Fitting a nanobody to an Entamoeba ADF-H domain

The target was an ADF-H domain-containing protein from Entamoeba, and the sequence used may be only one domain of it. ADF-H domains are best known as actin-binding folds. The binder was a nanobody, a single antibody domain that usually meets its target through three loops, CDR1, CDR2 and CDR3. Residues are numbered sequentially along each chain as shown, not by an antibody scheme.

Target sequence: MVEAAMKVMNSLDCPHGEYIILDYNQNKLVFRERGNGITELKNALHDDQVSFVLLALRLELQGIPDQVRLIFMHWKGPAVKRMVMVKANQFVQQALEILSPNHGQLEVIGKNEFTEAIISEKWKPSAGSHVIN

Starting nanobody: QVQLVETGGGLVQPGGSLKLSCAASGSLSSLKRLGWYRQAPGKQRELVATMLGPALTESEDSVKGRFTISRDNAKNTVYLQMNSLKPEDTAVYYCNAAEELWSEEGYWGQGTQVTVSS

Structure prediction before any mutation:
């Protein structure tokens, strides 16, 4: 159940690359899976789905190594119908409350830039864009 | 402080249905996590169903498709609809609620007995 997955995400020893996926389905949020790995997460995002993700990265920030950052992602599958996208967008705040705390929020509309390096730069408040193409 | 009171337990035959109610003394709309737990004799208390805000409900695998959590904010009541009951569902059922989704703090009811026996 999602409660156990969030307990791992919020732990001090949360593994790098740990993730949770909630799917939008018919005016509900559905816990689909937890897993580990940026490539694994990328492959778990479906073109016909809107999904909400929490991803854990262990980063060096401001000279301090090994700090956990929880990154929220709003996956907008390129094959999702407009009306479904509009309805799913109404669930962003509830997804943010469930996938909390989080340190940064990304919109993900493609997989071309779905790499650890780009994600690690774009989640930061100082980033020029918070969109993954 | 929120007080929770469970009702609707009882004796039912296998294949039967029950609907449990959990009445809250305060507003349910301020409670972000709602859940039902059960404890069978000699076992640890286990999570049966949870509601995380209005958008997400989840049931434990052994009851998935049979048990449904719901709420009525106007009545300040949480429900557990239990269908296709089995003898292994025999337990004391507890309502739980919390103001924050991931807080260890929460409110518990006294429990209601459900017995499934022919």
């Amino acid at each position: 159940m999602v409660e156990a997955a969030m307990k791992v995400m919020n732990s001090l020893d949360c593994p790098h690359g740990e993730y949770i996926i909630l799917d939008y389905n018919q005016n509900k949020l559905v816990f689909r899976e937890r897993g580990n790995g940026i490539t694994e997460l990328k492959n778990a995002l479906h073109d016909d789905q809107v999904s909400f993700v929490l991803l854990a990265l262990r980063l060096e920030l401001q000279g301090i190594p090994d700090q956990v950052r929880l990154i929220f992602m709003h996956w907008k599958g390129p094959a999702v119908k407009r009306m479904v996208m509009v309805k799913a967008n109404q669930f962003v705040q509830q997804a943010l409350e469930i996938l909390s705390p989080n340190h940064g929020q990304l919109e993900v509309i493609g997989k071309n830039e779905f790499t650890e390096a780009i994600i690690s730069e774009k989640w930061k408040p100082s980033a020029g864009s918070h969109v993954i193409n | 402080q929120v007080q929770l009171v469970e009702t609707g337990g009882g004796l039912v035959q296998p294949g039967g249905s029950l609907k449990l109610s959990c009445a809250a003394s305060g507003s349910l709309s301020s409670l972000k996590r709602l859940g039902w737990y059960r404890q069978a004799p000699g076992k640890q208390r286990e999570l049966v169903a949870t509601m995380l805000g209005p958008a997400l409900t989840e049931s434990e695998d052994s009851v998935k498709g049979r048990f449904t959590i719901s709420r009525d904010n106007a009545k300040n009541t949480v429900y557990l609809q239990m269908n296709s009951l089995k003898p292994e569902d025999t337990a004391v059922y507890y309502c739980n609620a919390a103001e924050e989704l991931w807080s260890e703090e929460g409110y518990w009811g006294q429990g209601t007995q459900v017995t499934v026996s022919s």

Everything described here, structures and binding effects alike, was computed by a model; nothing was measured.

The site on the target was largely hydrophobic, with a few charged and polar residues among the greasy ones. Helices supplied V2, E3, M6, F91, Q94, E97 and I98, strands supplied L22, K28, L29, V30 and F31, and M1 and S100 came from loops. In the starting model, CDR2 of the binder did much of the work. Its L56 sat against the target's L22, L29 and I98, while A55 paired backbone to backbone with L29. From CDR3, the binder's W102 lay against E3, M6 and I98 and hydrogen-bonded to the backbone of I98 and S100. The binder's framework residue L47 rested on M1.

The first mutant was L52G/E58Y, two replacements in CDR2. In the starting design L52 packed against the target's V2 and I98, and E58 packed against M1 and F31 while its side chain hydrogen-bonded to the backbone of V2. The mutant was strongly disfavored by the calculation, and the starting design remained the working design. The model no longer settled on a reliable placement for either residue. Glycine has no side chain to cover V2 and I98, which probably hurt, but the two replacements came together and their shares cannot be separated.

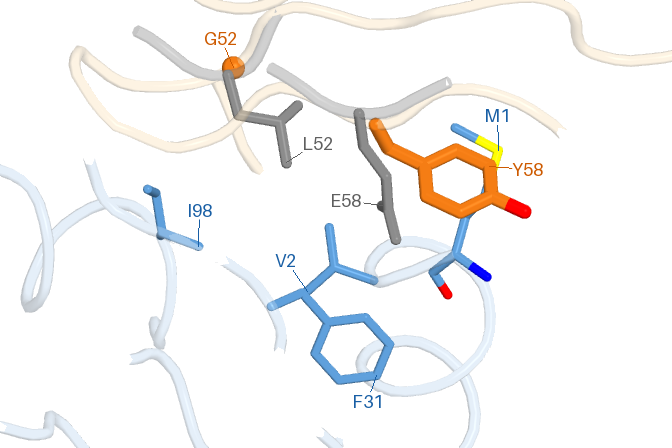
L52G/E58Y, laid onto the earlier design's pose, with old side chains in gray, new ones in orange and the target's M1, V2, F31 and I98 in blue. Each close-up shows one of several predicted models, with close polar atoms joined by dashes; only those that persist from model to model count as bonds in the text.

Next came P54E, also in CDR2. P54 packed against the target's Q94, a polar residue on a helix. The calculation neither favored nor disfavored this mutant to any real degree, and the working design was kept. E54 only grazed Q94, which suggests that the proline's contact had been worth little in the model.

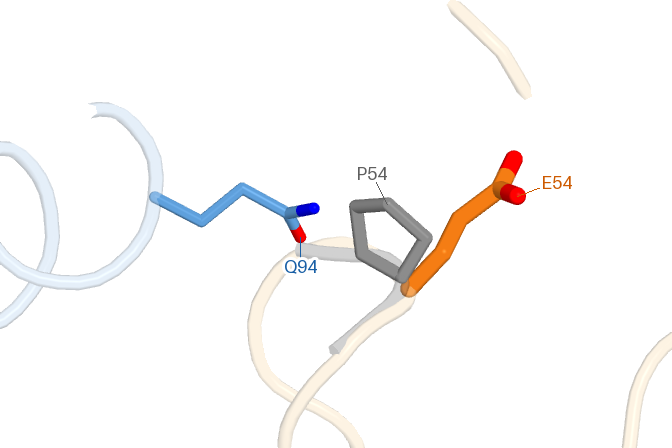
P54E, with the target's Q94.

The third mutant was L101I, in CDR3. L101 packed against E97 and I98 of the target, a spot that is part charged and part hydrophobic. The replacement was favored by the calculation, and L101I was carried forward into the working design. I101 touched the same two residues, and the neighboring W102 even lost its hydrogen bond to the backbone of S100. The listed contacts therefore do not explain the gain. Leucine and isoleucine are equally greasy and differ only in where they branch, so a better fit of shape is a reasonable guess but no more.

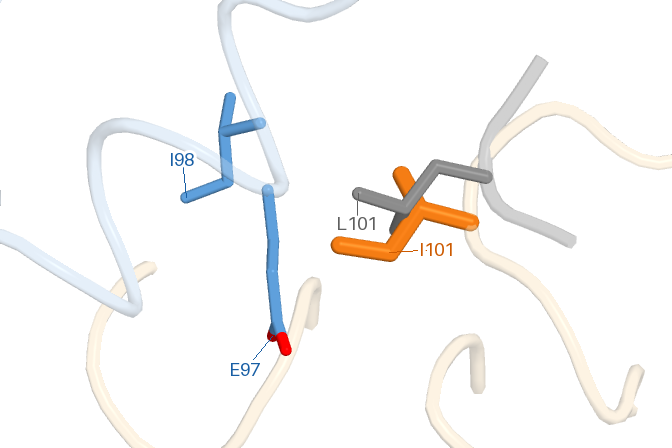
L101I, with the target's E97 and I98.

Position 58 was then revisited with E58P. In the working design E58 packed against M1 and F31 and held the backbone of V2 through its side chain, although it also sat close to the target's E3, which carries the same negative charge. One might expect that removing the charge would help. The mutant was strongly disfavored by the calculation, and the working design did not change. No dependable placement was found for P58. Proline's side chain cannot form a hydrogen bond, so the loss of the link to V2 probably outweighed any relief from E3.

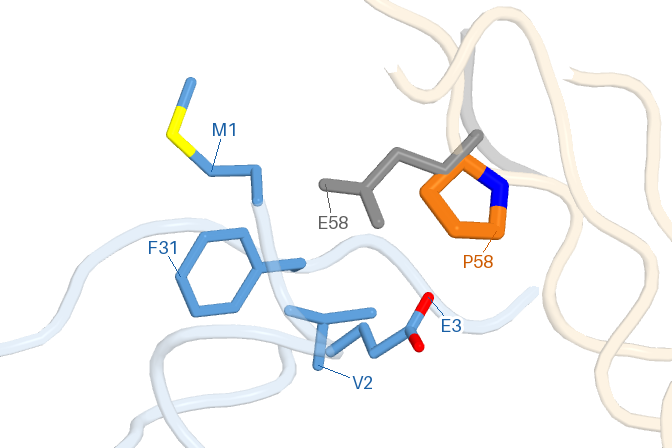
E58P, with the target's M1, V2, E3 and F31.

The next mutant was G53A, again in CDR2. G53, having no side chain, did little more than brush Q94. This small replacement was favored by the calculation, and A53 joined I101 in the working design. A53 now packed against both Q94 and I98, and the binder's K32, in CDR1, came to pack against E97. In exchange, P54 and A55 gave up their packing on Q94. The added methyl group probably helped by giving I98 a hydrophobic partner.

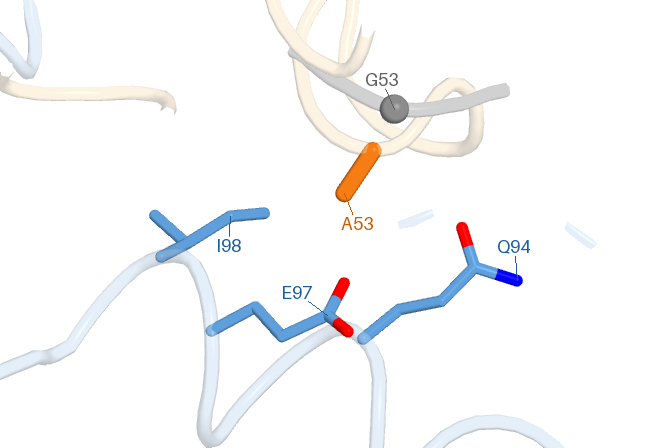
G53A, with the target's Q94, E97 and I98.

K32 was itself replaced in the mutant K32Y. In the working design this lysine packed against the target's E97 and formed a salt bridge with it. Tyrosine is large and aromatic and might have found other partners. The mutant was strongly disfavored by the calculation, so the lysine stayed. Y32 kept no steady contact with the target, and E58 lost its packing on F31 as well. The likeliest reason is charge: tyrosine is neutral and cannot replace lysine's salt bridge to E97.

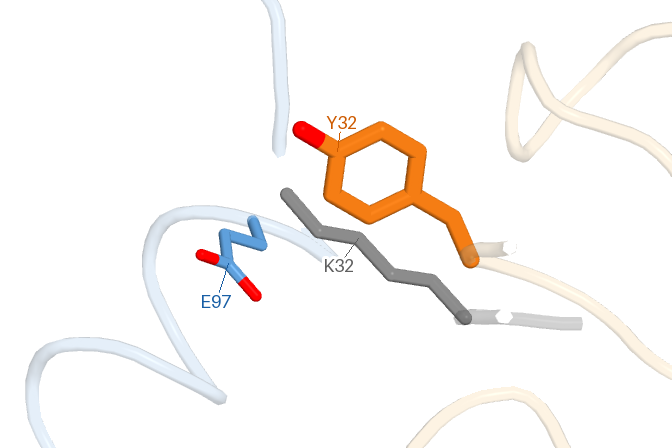
K32Y, with the target's E97.

S30G changed another CDR1 residue, one with no steady contact to the target in the working design. The calculation was indifferent to it, and the working design was left alone. G30 made no steady contact either, which fits a position lying outside the interface.

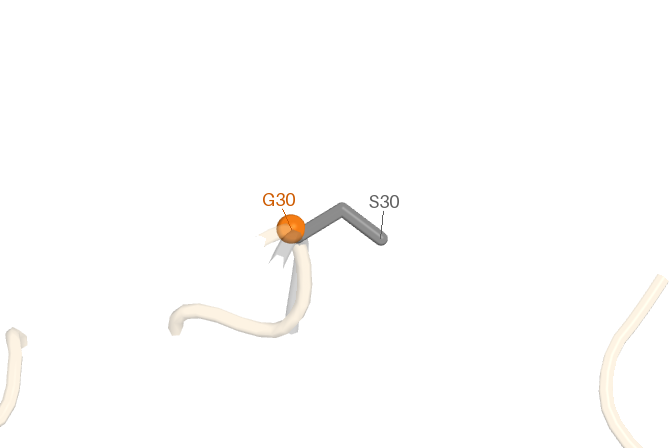
S30G, where no target residue is close enough to be drawn.

The mutant A53S returned to CDR2. A53 packed against Q94 and I98, and serine is only slightly larger but polar, with a hydroxyl that could suit Q94. The mutant was disfavored by the calculation, clearly though not drastically, and alanine was retained. S53 did gain a hydrogen bond to Q94, but it lost its packing on I98, and K32 lost both its packing and its salt bridge with E97. A polar group probably suits the neighborhood of I98 less well than a methyl, and the new hydrogen bond did not make up for what was lost.

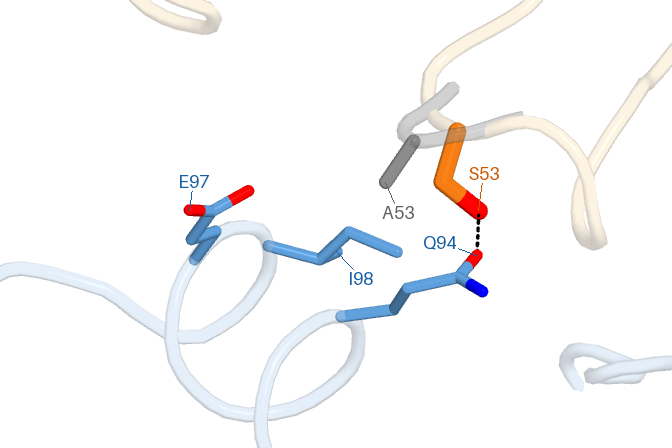
A53S, with the target's Q94, E97 and I98.

L56S tested the CDR2 leucine that packed against L22, L29 and I98, three hydrophobic residues of the target. The mutant was strongly disfavored by the calculation, and L56 stayed in the working design. The model placed the binder differently, with S56 just grazing the target's R82. Serine is small and polar, so it probably could not replace the hydrophobic contact that leucine made with that group.

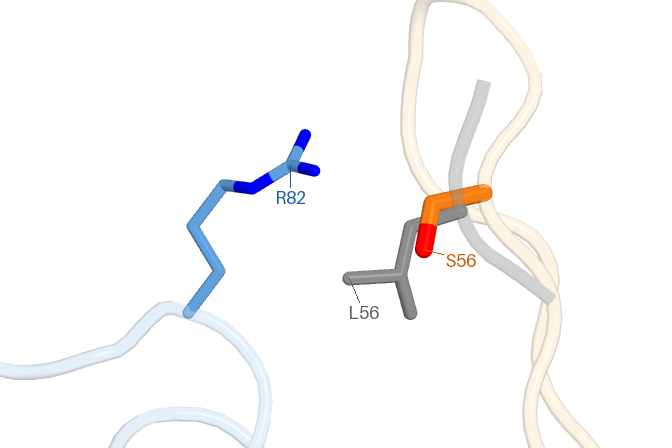
L56S, with the old binder laid onto the new pose and the target's R82 shown.

The next mutant, E58L, put a hydrophobic side chain where glutamate had been. By this stage E58 packed against M1, V2 and F31 and still hydrogen-bonded to the backbone of V2. Since those three neighbors are all hydrophobic, leucine looks like a plausible match. Yet the mutant was strongly disfavored by the calculation, and glutamate was kept. L58 scarcely met V2, while K32 lost its contacts with E97 and L47 its packing on M1. P54 and A55 picked up packing on Q94 and K28, without rescuing the result. As with proline, the leucine side chain cannot make the hydrogen bond to V2, and that is the probable cause.

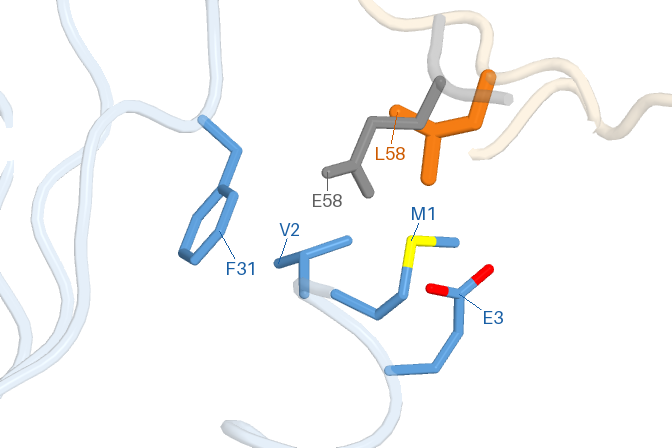
E58L, with the target's M1, V2, E3 and F31.

The mutant L31M/I101L combined a CDR1 replacement with a return to leucine in CDR3. L31 had no steady contact with the target, and I101 packed against E97 and I98. The pair was strongly disfavored by the calculation, and the working design kept L31 and I101. M31 still touched nothing steadily, and L101 packed on the same two residues as before. W102 regained its hydrogen bond to the backbone of S100 but lost its packing on V2. The result agrees in direction with the earlier preference for isoleucine, but the contacts do not account for so large a drop, and L31M may have contributed.

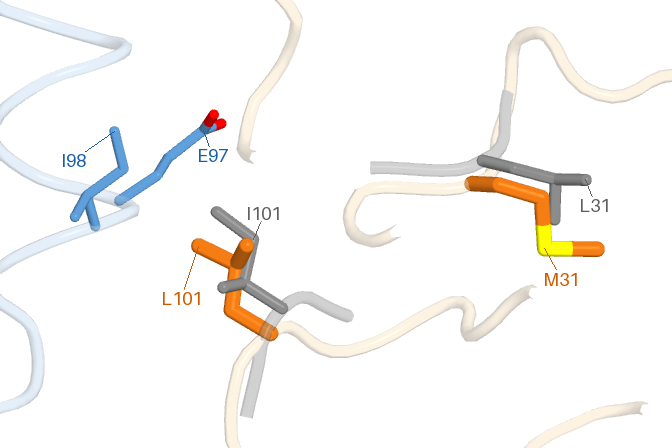
L31M/I101L, with the target's E97 and I98.

A53P/P54D changed two neighboring residues of CDR2. A53 packed against Q94 and I98, and P54 barely met Q94. The mutant was strongly disfavored by the calculation, and neither replacement was taken up. The model found no trustworthy placement for P53 or D54. Proline is bulkier than alanine and may have crowded the spot beside I98, but the trial cannot separate its effect from that of the aspartate.

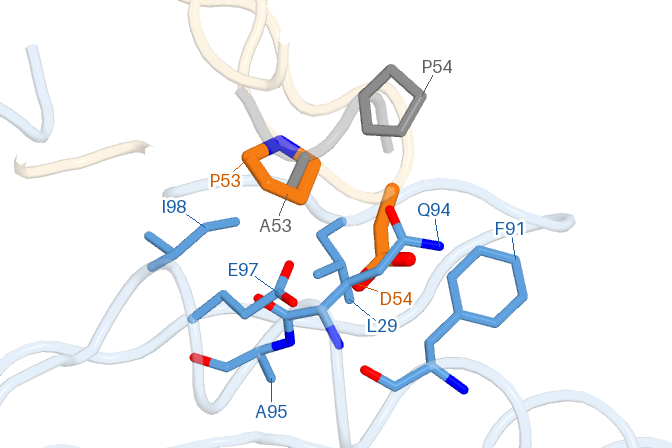
A53P/P54D, laid onto the earlier design's pose, with the target's L29, F91, Q94, A95, E97 and I98.

K32M/S59G tried a different side chain at position 32, together with a small change in CDR2. K32 still held E97 by packing and a salt bridge, while S59 just brushed M1. Methionine is long and flexible, like lysine, but uncharged. The mutant was strongly disfavored by the calculation, and K32 and S59 stayed in place. M32 only skimmed E97, G59 touched M1 as lightly as serine had, and L47 lost its packing on E3. The missing charge is again the likely reason, though S59G was present too.

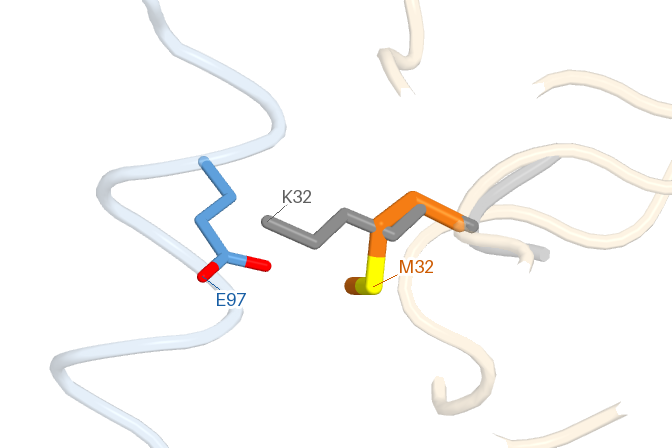
K32M, with the target's E97.

E58V offered position 58 a smaller hydrophobic side chain than leucine. E58 had the same contacts as before: packing on M1, V2 and F31, and the hydrogen bond to the backbone of V2. This mutant too was strongly disfavored by the calculation, and E58 remained. V58 hardly reached V2, and K32 again lost its hold on E97. A new salt bridge between the binder's E104 and the target's K7 did not compensate. Valine, like leucine and proline, cannot supply the side-chain hydrogen bond, which probably explains the loss.

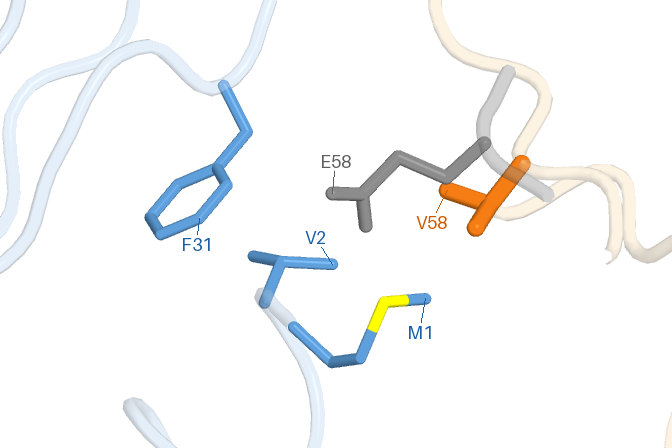
E58V, with the target's M1, V2 and F31.

The last mutant was P54G/I101V, which trimmed one side chain in CDR2 and another in CDR3. P54 merely skimmed Q94, and I101 packed against E97 and I98. The pair was favored by the calculation, and both replacements entered the working design. G54 had no steady contact, and V101 packed on E97 alone. A55 gained packing on Q94 but lost its backbone hydrogen bond to that residue. On balance the listed contacts do not explain the improvement, and the credit cannot be divided between the two replacements.

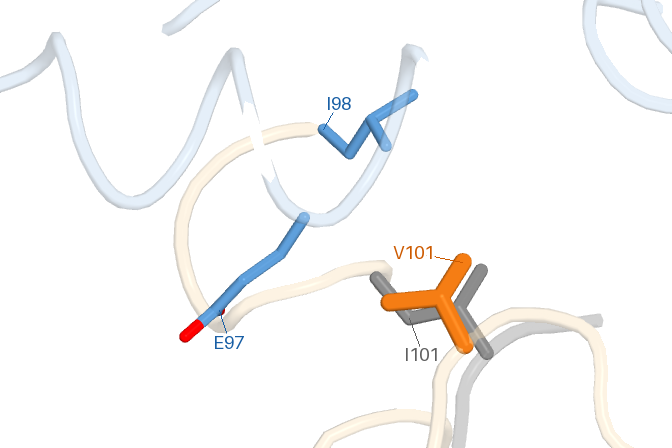
I101V, with the target's E97 and I98.

That mutant was the best design overall. It differed from the start by G53A, P54G and L101V, and it was strongly favored by the calculation over the starting nanobody.

Final nanobody: QVQLVETGGGLVQPGGSLKLSCAASGSLSSLKRLGWYRQAPGKQRELVATMLAGALTESEDSVKGRFTISRDNAKNTVYLQMNSLKPEDTAVYYCNAAEEVWSEEGYWGQGTQVTVSS

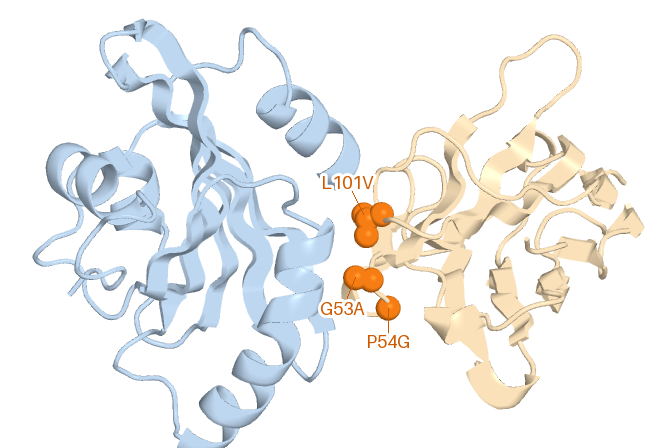
The whole final complex, with the target in pale blue, the binder in pale orange and the side chains that differ from the start as orange spheres.

Taken together, the predictions favor a binder that covers the hydrophobic part of this site while keeping two charged side chains in place. Position 56 wants a sizeable hydrophobic side chain against L22, L29 and I98, and a small polar one should be avoided. Position 58 wants glutamate, for its hydrogen bond to the backbone of V2; proline, leucine and valine each failed there alone, even with hydrophobic neighbors, and tyrosine failed alongside L52G. Position 32 wants a positive charge facing E97: tyrosine failed alone, and methionine failed together with S59G. Position 53 wants something small and nonpolar, with alanine preferred to both glycine and serine, while proline was tried only beside P54D. At position 101 isoleucine was preferred to leucine, and valine did well, though only in company with P54G. Position 54 appears tolerant, since glutamate changed little and glycine was part of a favored pair, but aspartate appeared only in a failed one. W102, A55 and L47 also carry contacts in the final model, but they were never varied, so their importance is presumed from those contacts alone.